Designing a minibinder against a DUF2948 domain-containing protein

The target, from Candidatus Pelagibacterales and possibly a single domain of the protein: MKLNAIDTEELKIIATVLQDGLIEVNDVKYLPSIRTFVVMITRFMWEEKIVNKTNYRTKAVLVFEDVLAAHARNIDQMDKAKVLELLTFNFYYNKSKNIEIELLFNNDATIKLETEVVQAKLEDQGEPWTVDEINKNNDT

The starting binder, 67 residues long: QEEEEEAASRSSRDRLLDLLGERPFEPFDEEVLRRVMERGLSPEEKAREGESPEMFRILVRILRRKQ

Here is the predicted structure of the unmutated complex.
Amino acid sequence: MKLNAIDTEELKIIATVLQDGLIEVNDVKYLPSIRTFVVMITRFMWEEKIVNKTNYRTKAVLVFEDVLAAHARNIDQMDKAKVLELLTFNFYYNKSKNIEIELLFNNDATIKLETEVVQAKLEDQGEPWTVDEINKNNDT
Amino acid sequence: QEEEEEAASRSSRDRLLDLLGERPFEPFDEEVLRRVMERGLSPEEKAREGESPEMFRILVRILRRKQ
């Protein structure tokens, strides 16, 4: 899958595709010198569940451009192996007419990006793999 | 006992972070990327510092596009 977003409506589509995605803290990179914020995410493939009724995950890369500032709430940035579960995006305009894009995670964790425009890309990486919500030695 | 003291210290730090609200997201060390780009070292050689080869390749590709 490869998606681009240049407005908030398209960004909502990306948020839907990424629902329940898993992100290691170590896979979040902020490059302020080029105004770029990069996330590698293990996304749940909702489209495949609809078609094949099979639970797949794949790695995907989410890139935000035009990032003027990046902040986090309730995230220990030194806990590199910590896994965050992405719930949704939130966004609003601030007093400077810039966009605040919020990545909302479980346990009230948040990453907030300030941008002048929406410019984001999502692209799948590598091959998907199956997951089983009841594969915990349940043979059940 | 020592684990209890460490846990208590971590809990106090977590409460302090909550009181401070939002914290800046720390920038990635771009000097590492620059050295990889200049020397031609494989991302795998740099991955020993905790970065995946996939992430290095992605970041290098992004930086080259911005030139």
């Amino acid at each position: 899958m490869k998606l681009n977003a240049i407005d908030t409506e398209e960004l909502k589509i990306i948020a839907t595709v990424l629902q329940d995605g898993l992100i290691e803290v170590n896979d979040v990179k902020y490059l302020p010198s080029i105004r770029t914020f990069v996330v590698m995410i293990t996304r749940f493939m909702w489209e495949e569940k609809i078609v094949n009724k099979t639970n797949y995950r794949t790695k995907a890369v989410l890139v935000f451009e035009d990032v003027l500032a990046a902040h986090a709430r309730n995230i220990d940035q030194m806990d590199k192996a910590k896994v965050l579960e992405l719930l949704t995006f939130n966004f609003y305009y601030n007093k400077s007419k810039n966009i605040e894009i919020e990545l909302l995670f479980n346990n009230d964790a948040t990453i907030k990006l300030e941008t002048e425009v929406v410019q984001a890309k999502l692209e799948d990486q590598g091959e998907p793999w199956t997951v089983d919500e009841i594969n915990k030695n349940n043979d059940t | 006992q020592e684990e209890e003291e460490e846990a208590a210290s971590r809990s106090s730090r977590d409460r302090l972070l909550d009181l401070l609200g939002e914290r800046p997201f720390e920038p990635f060390d771009e000097e590492v990327l620059r050295r990889v780009m200049e020397r031609g070292l494989s991302p795998e050689e740099k991955a020993r510092e905790g970065e995946s080869p996939e992430m290095f390749r992605i970041l290098v590709r992004i930086l080259r596009r911005k030139q």

The site is mostly β-strand. A binder loop spanning residues 22 to 28 makes backbone hydrogen bonds with target Y30, A70 and A72, while the binder's fourth helix lies across target K29, V38, M40 and V61. All structures and outcomes here are computed predictions, not experimental results. Each variant is made from the best design so far, called the parent, and compared with it.

Q: Binder E22 forms a salt bridge with target K112, and F56 in the fourth helix has no stable target contact. What does E22F/F56L do?

A: It ranks higher and becomes the parent. F22 lies against target H71, A72, R73, T110 and K112, and binder R13 gains salt bridges to E100 and E114. L56 makes no lasting contact, so the ring, which can cover the nonpolar parts of those side chains, is the likelier cause, though it is not tested alone.

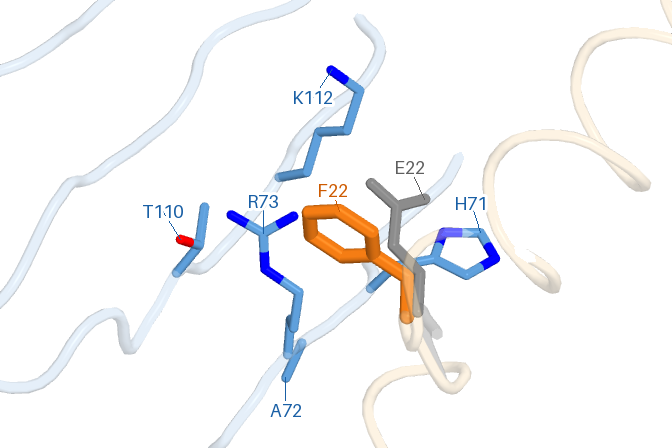
E22F beside target H71, R73 and K112, with the old side chain gray, the new one orange and target residues blue. Throughout, dashed lines are the polar contacts of just the one model drawn; the description keeps to bonds found in a majority of the models.

Q: Binder R13 pairs with target E100 and E114, L20 grazes R73, R23 bonds to A72 through the backbone, and E30 meets L31 and S33. How does R13Q/L20V/R23K/E30I fare?

A: It ranks about level, so the parent stays. Q13 hydrogen-bonds to target E114, I30 touches I34, and V20 and K23 preserve the old contacts. New hydrogen bonds from binder D14 and R61 may help offset the lost salt bridges.

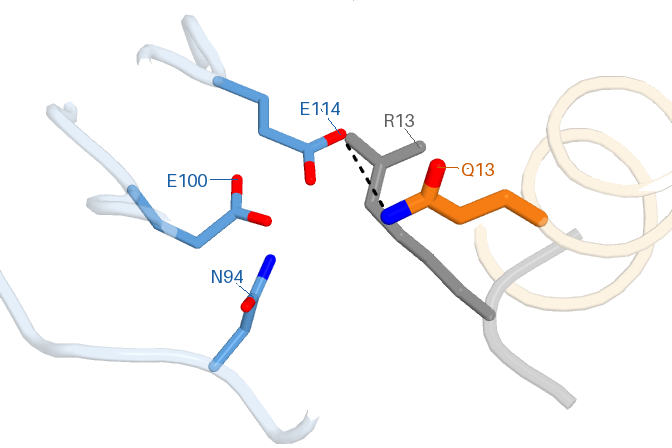
R13Q near target E100 and E114, with the old binder overlaid on the new pose.

Q: Binder L59 rests on target K29 and V38, E51 pairs with K29, and S9 and L20 make only glancing contact. What follows from S9A/L20I/E51F/L59K?

A: The variant ranks far lower. F51 loses the salt bridge, and K59 leaves target V38 while placing a positive charge beside K29. Replacing attraction with repulsion around that lysine is a plausible cause.

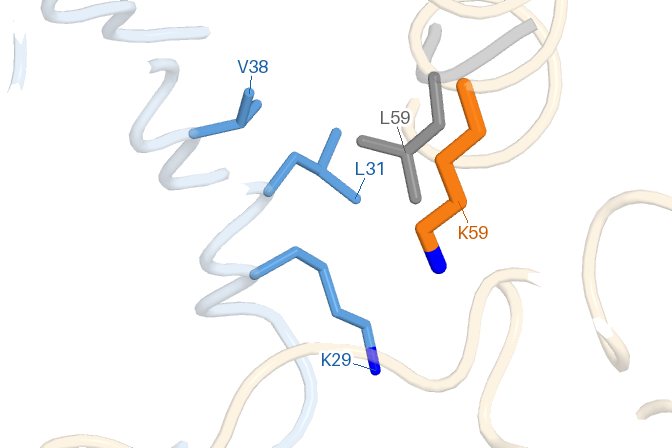
L59K with target K29, L31 and V38.

Q: Binder L17 and F22 both lean on target H71 and K112. Where does L17M/F22R rank?

A: Lower than the parent. M17 only brushes target R73, R22 keeps H71 but sits near the like-charged K112, and binder R13 loses its salt bridges. This basic patch appears to prefer nonpolar cover to another positive charge.

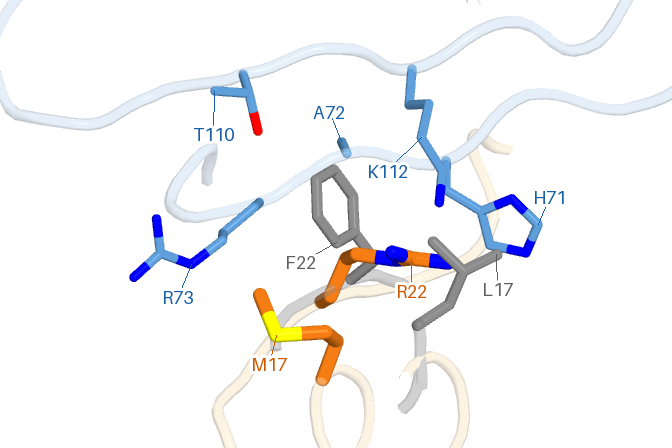
F22R and L17M with target H71, R73 and K112.

Q: Binder S9 skims target K95 and S96, while D14 has no regular partner. Does S9G/D14E change the ranking?

A: Not appreciably, and the parent is retained. G9 loses contact, while the longer E14 reaches target H71 with a hydrogen bond. Such a bond may add little when water competes for it.

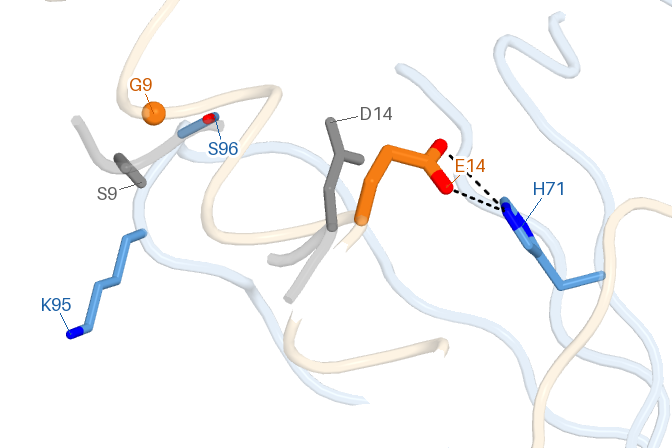
D14E and S9G with target H71, K95 and S96.

Q: Binder E30 contacts target L31 and S33, E51 pairs with K29, I62 covers V38 and V63, and L63 meets I34. What about E30T/E51W/I62F/L63V?

A: It underperforms heavily in silico. T30, W51 and V63 of the binder make only faint contacts, and F62 keeps target V63 but loses V38. The missing salt bridge and looser packing probably share the blame.

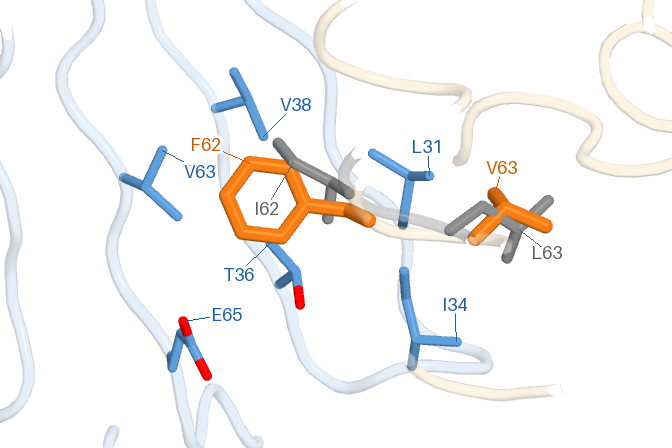
I62F and L63V with target I34, V38 and V63.

Q: Binder L17 touches target H71 and K112, S52 grazes D27 and M40, I58 meets V61, and L59 lies on K29 and V38. How does L17M/S52H/I58V/L59F compare?

A: It ranks far lower. M17 and V58 keep their partners, H52 bonds to target D27, and F59 adds L31, but binder E30 loses L31 and I62 loses V38. The ring may crowd its neighbors, although the contacts do not clearly explain so large a drop.

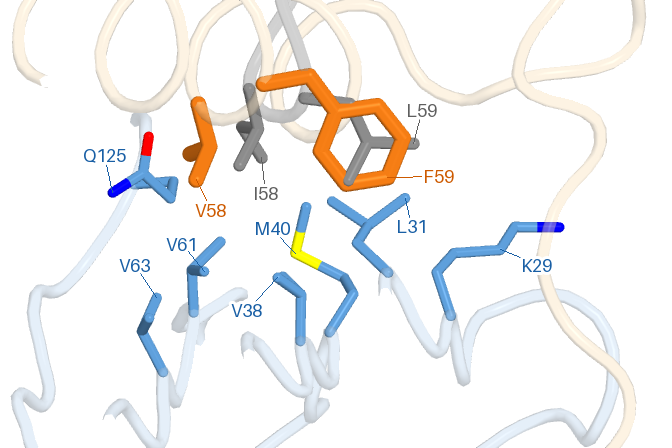
L59F and I58V with target K29, L31, V38 and V61.

Q: Binder F25 nestles among target V28, Y30, F37, A70, A72 and Q77, and P27 touches P32. What is the effect of F25Q/P27V?

A: The ranking is essentially unchanged, and neither mutation is kept. Q25 retains target Y30, F37 and the backbone bond to A70, and hydrogen-bonds to Q77. V27 adds Y30, and binder E26 pairs with target K80. These gains may compensate for the lost ring.

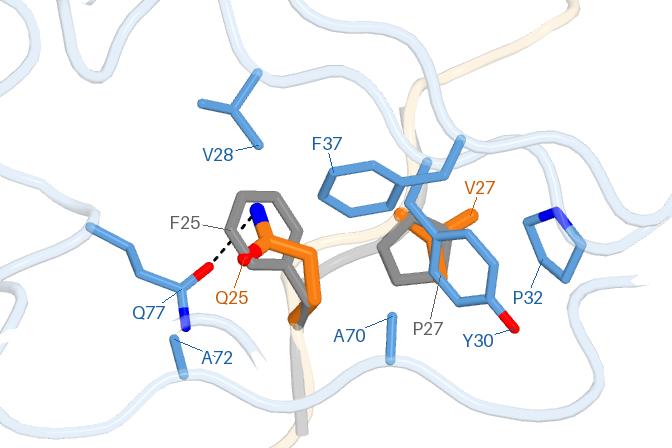
F25Q and P27V with target Y30, P32, F37 and Q77.

Q: Binder L20 brushes target R73, the E26 backbone bonds to Q77, E30 meets L31 and S33, and L59 covers K29 and V38. Where does L20I/E26K/E30D/L59E land?

A: Far below the parent. I20 and K26 behave as before, but the shorter D30 scarcely reaches its partners, and E59 loses target V38 without forming a salt bridge to K29. Position 59 seems poorly suited to either charge.

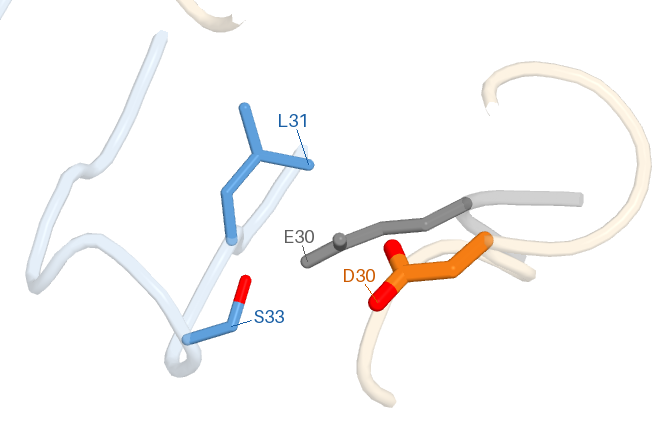
E30D with target L31 and S33.

Q: Binder L17 lies on target H71 and K112, E30 on L31 and S33, and I62 on V38 and V63, while E51 pairs with K29. How does L17N/E30S/E51D/I62V do?

A: It underperforms in silico. D51 keeps the salt bridge and N17 hydrogen-bonds to target H71 and K112, but S30 loses contact and V62 no longer reaches V63. The new polar bonds apparently cannot replace the lost packing.

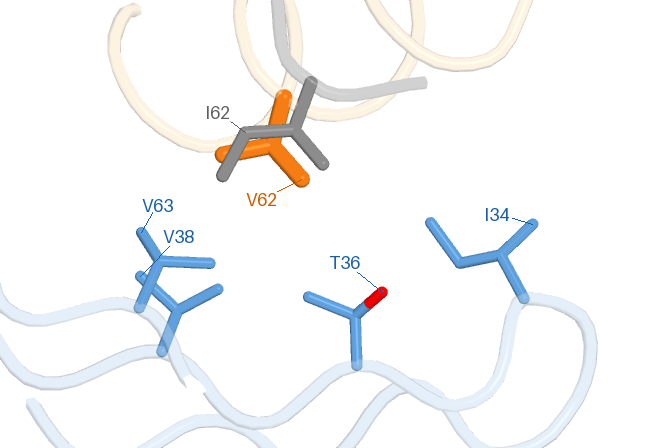
I62V with target V38 and V63.

Q: Binder F22 covers the patch around target H71, P27 meets P32, M55 touches D27, K29 and M40, and I62 covers V38 and V63. What happens with F22E/P27A/M55F/I62E?

A: The design ranks much lower. A27 keeps target P32 and F55 adds V38. E22 regains the K112 salt bridge but covers less surface, and binder R13 loses its pairings. E62 pairs with target K121, yet leaves V38 and approaches the acidic E65. The glutamates are the likelier culprits.

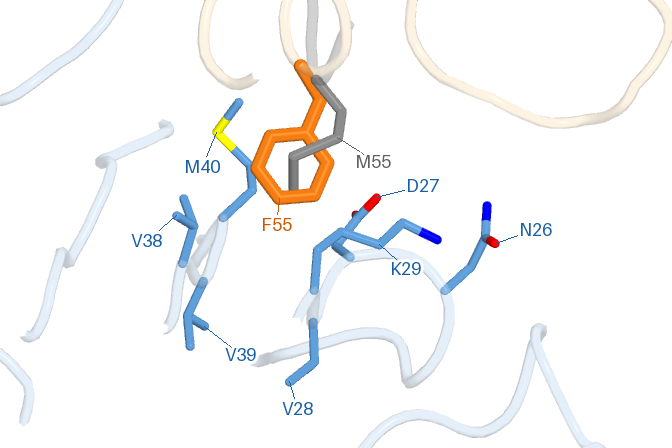
M55F with target D27, K29, V38 and M40.

Q: Binder F22 spans target H71 and its neighbors, F28 lies on K29 and L31, E30 bonds to S33, and S52 skims D27 and M40. How does F22D/F28Y/E30R/S52G rank?

A: Far lower. Y28 preserves the old contacts, but D22 and R30 hardly reach the target, G52 loses touch, and binder R13 again loses its salt bridges. That loss accompanies every charged replacement of F22, suggesting that the ring helps position the first helix.

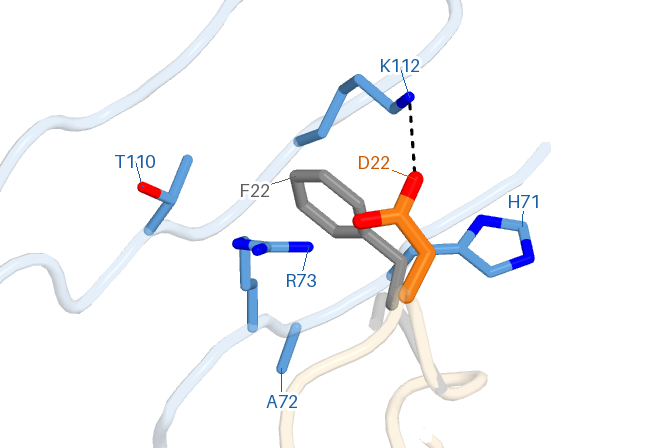
F22D with target H71, A72, R73 and K112.

Q: Binder R13 pairs with target E100 and E114, L33 grazes L31, L59 covers K29 and V38, and K66 touches I34 and pairs with E65. What does R13N/L33H/L59Y/K66V yield?

A: It underperforms by a wide margin in silico. Y59 keeps its partners, but the salt bridges at 13 and 66 vanish, H33 loses contact, and binder L63 leaves target I34. Lost charge pairing and extra bulk at 59 could both contribute.

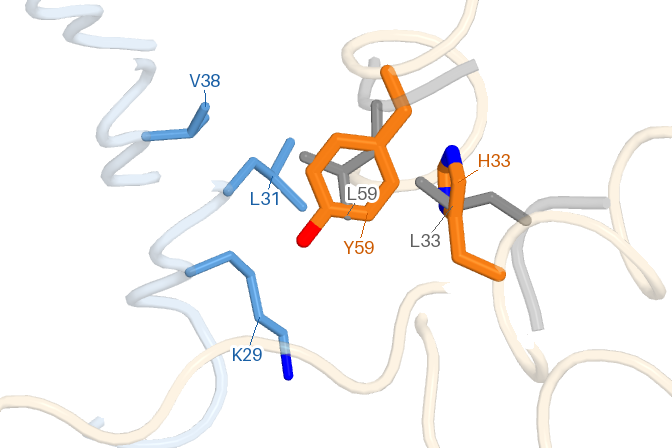
L59Y and L33H with target K29, L31 and V38.

Q: Binder R23 and E26 bond through their backbones to target A72 and Q77, P27 meets P32, and R13 pairs with E100 and E114. What comes of R13M/R23A/E26L/P27G?

A: This variant ranks lower. The backbone bonds survive, but M13 disengages and G27 makes only slight contact. Glycine may loosen the loop, and methionine cannot replace the hydrogen bond that the tolerated Q13 offers.

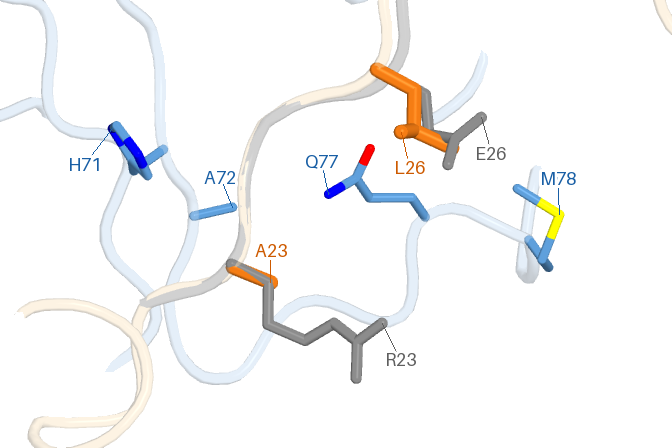
R23A and E26L with target A72 and Q77.

Q: Binder L63 touches target I34, while D14, M37 and P43 have no persistent target contacts. How does D14E/M37L/P43V/L63Y fare?

A: It outperforms the parent in silico and replaces it. Y63 rests on target I34, E14 bonds to H71, and L37 and V43 stay off the interface. Binder R10 gains a salt bridge to target E114, and L33 settles against L31. Since D14E brings no gain alongside S9G, the broader ring at 63 or changes within the binder may matter more, but no mutation is isolated.

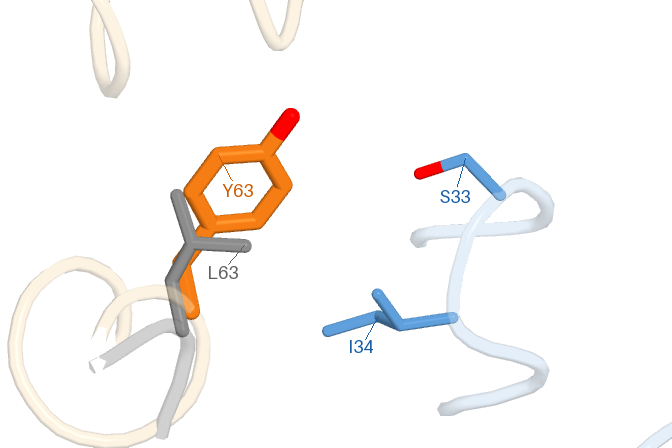
L63Y with target S33 and I34.

Q: Neither binder Q1, at the chain's start, nor L19, in the first helix, stably contacts the target. What does Q1N/L19A do?

A: It roughly ties with the parent and is not kept. N1 and A19 also lie off the interface, which probably explains the result.

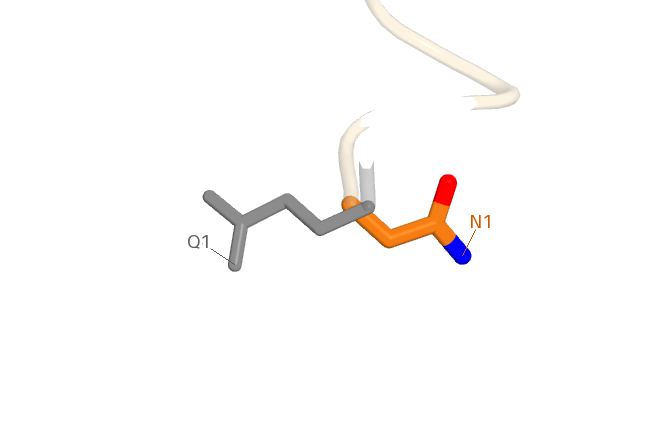
Q1N, with no target residue close enough to draw.

Q: Binder D18, in the first helix, lacks a regular target partner, as does Q1. Where does Q1N/D18L rank?

A: About level, so the parent stands. Neither new residue engages the target, and a leucine with nothing to cover presumably adds little.

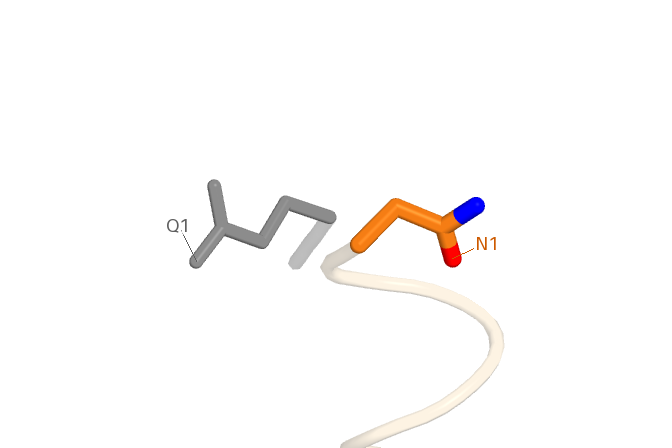
Q1N in this variant, with no target residue in view.

The best design carries E22F/F56L and D14E/M37L/P43V/L63Y. It ranks far higher than the start, and its interface is predicted with confidence.

Its sequence: QEEEEEAASRSSRERLLDLLGFRPFEPFDEEVLRRVLERGLSVEEKAREGESPEMLRILVRIYRRKQ

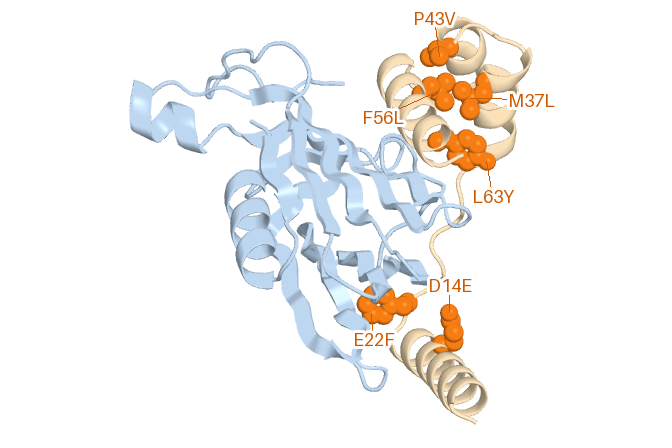
The final complex, with the target pale blue, the binder pale orange and side chains that differ from the start as orange spheres.

The predictions favor a binder loop whose backbone bonds to target Y30, A70 and A72, with phenylalanine at 22 and leucine at 17 covering target H71 and K112. Binder F25 and F28 extend that packing, although F25Q/P27V is tolerated. On the fourth helix, they favor moderately sized nonpolar side chains at 55, 58, 59 and 62 over the surface around target V38, with tyrosine or leucine at 63 against I34.

Around this core, the favored design matches charges: binder E51 with target K29, K66 with E65, and R10 and R13 with the acidic patch at E114. Binder position 13 also tolerates glutamine, and position 30 accepts glutamate or isoleucine. The changes to avoid, each seen only alongside other mutations, are a charge at 22, a charge or an aromatic ring at 59, replacement of I62, an aromatic residue at 51 and glycine at 27.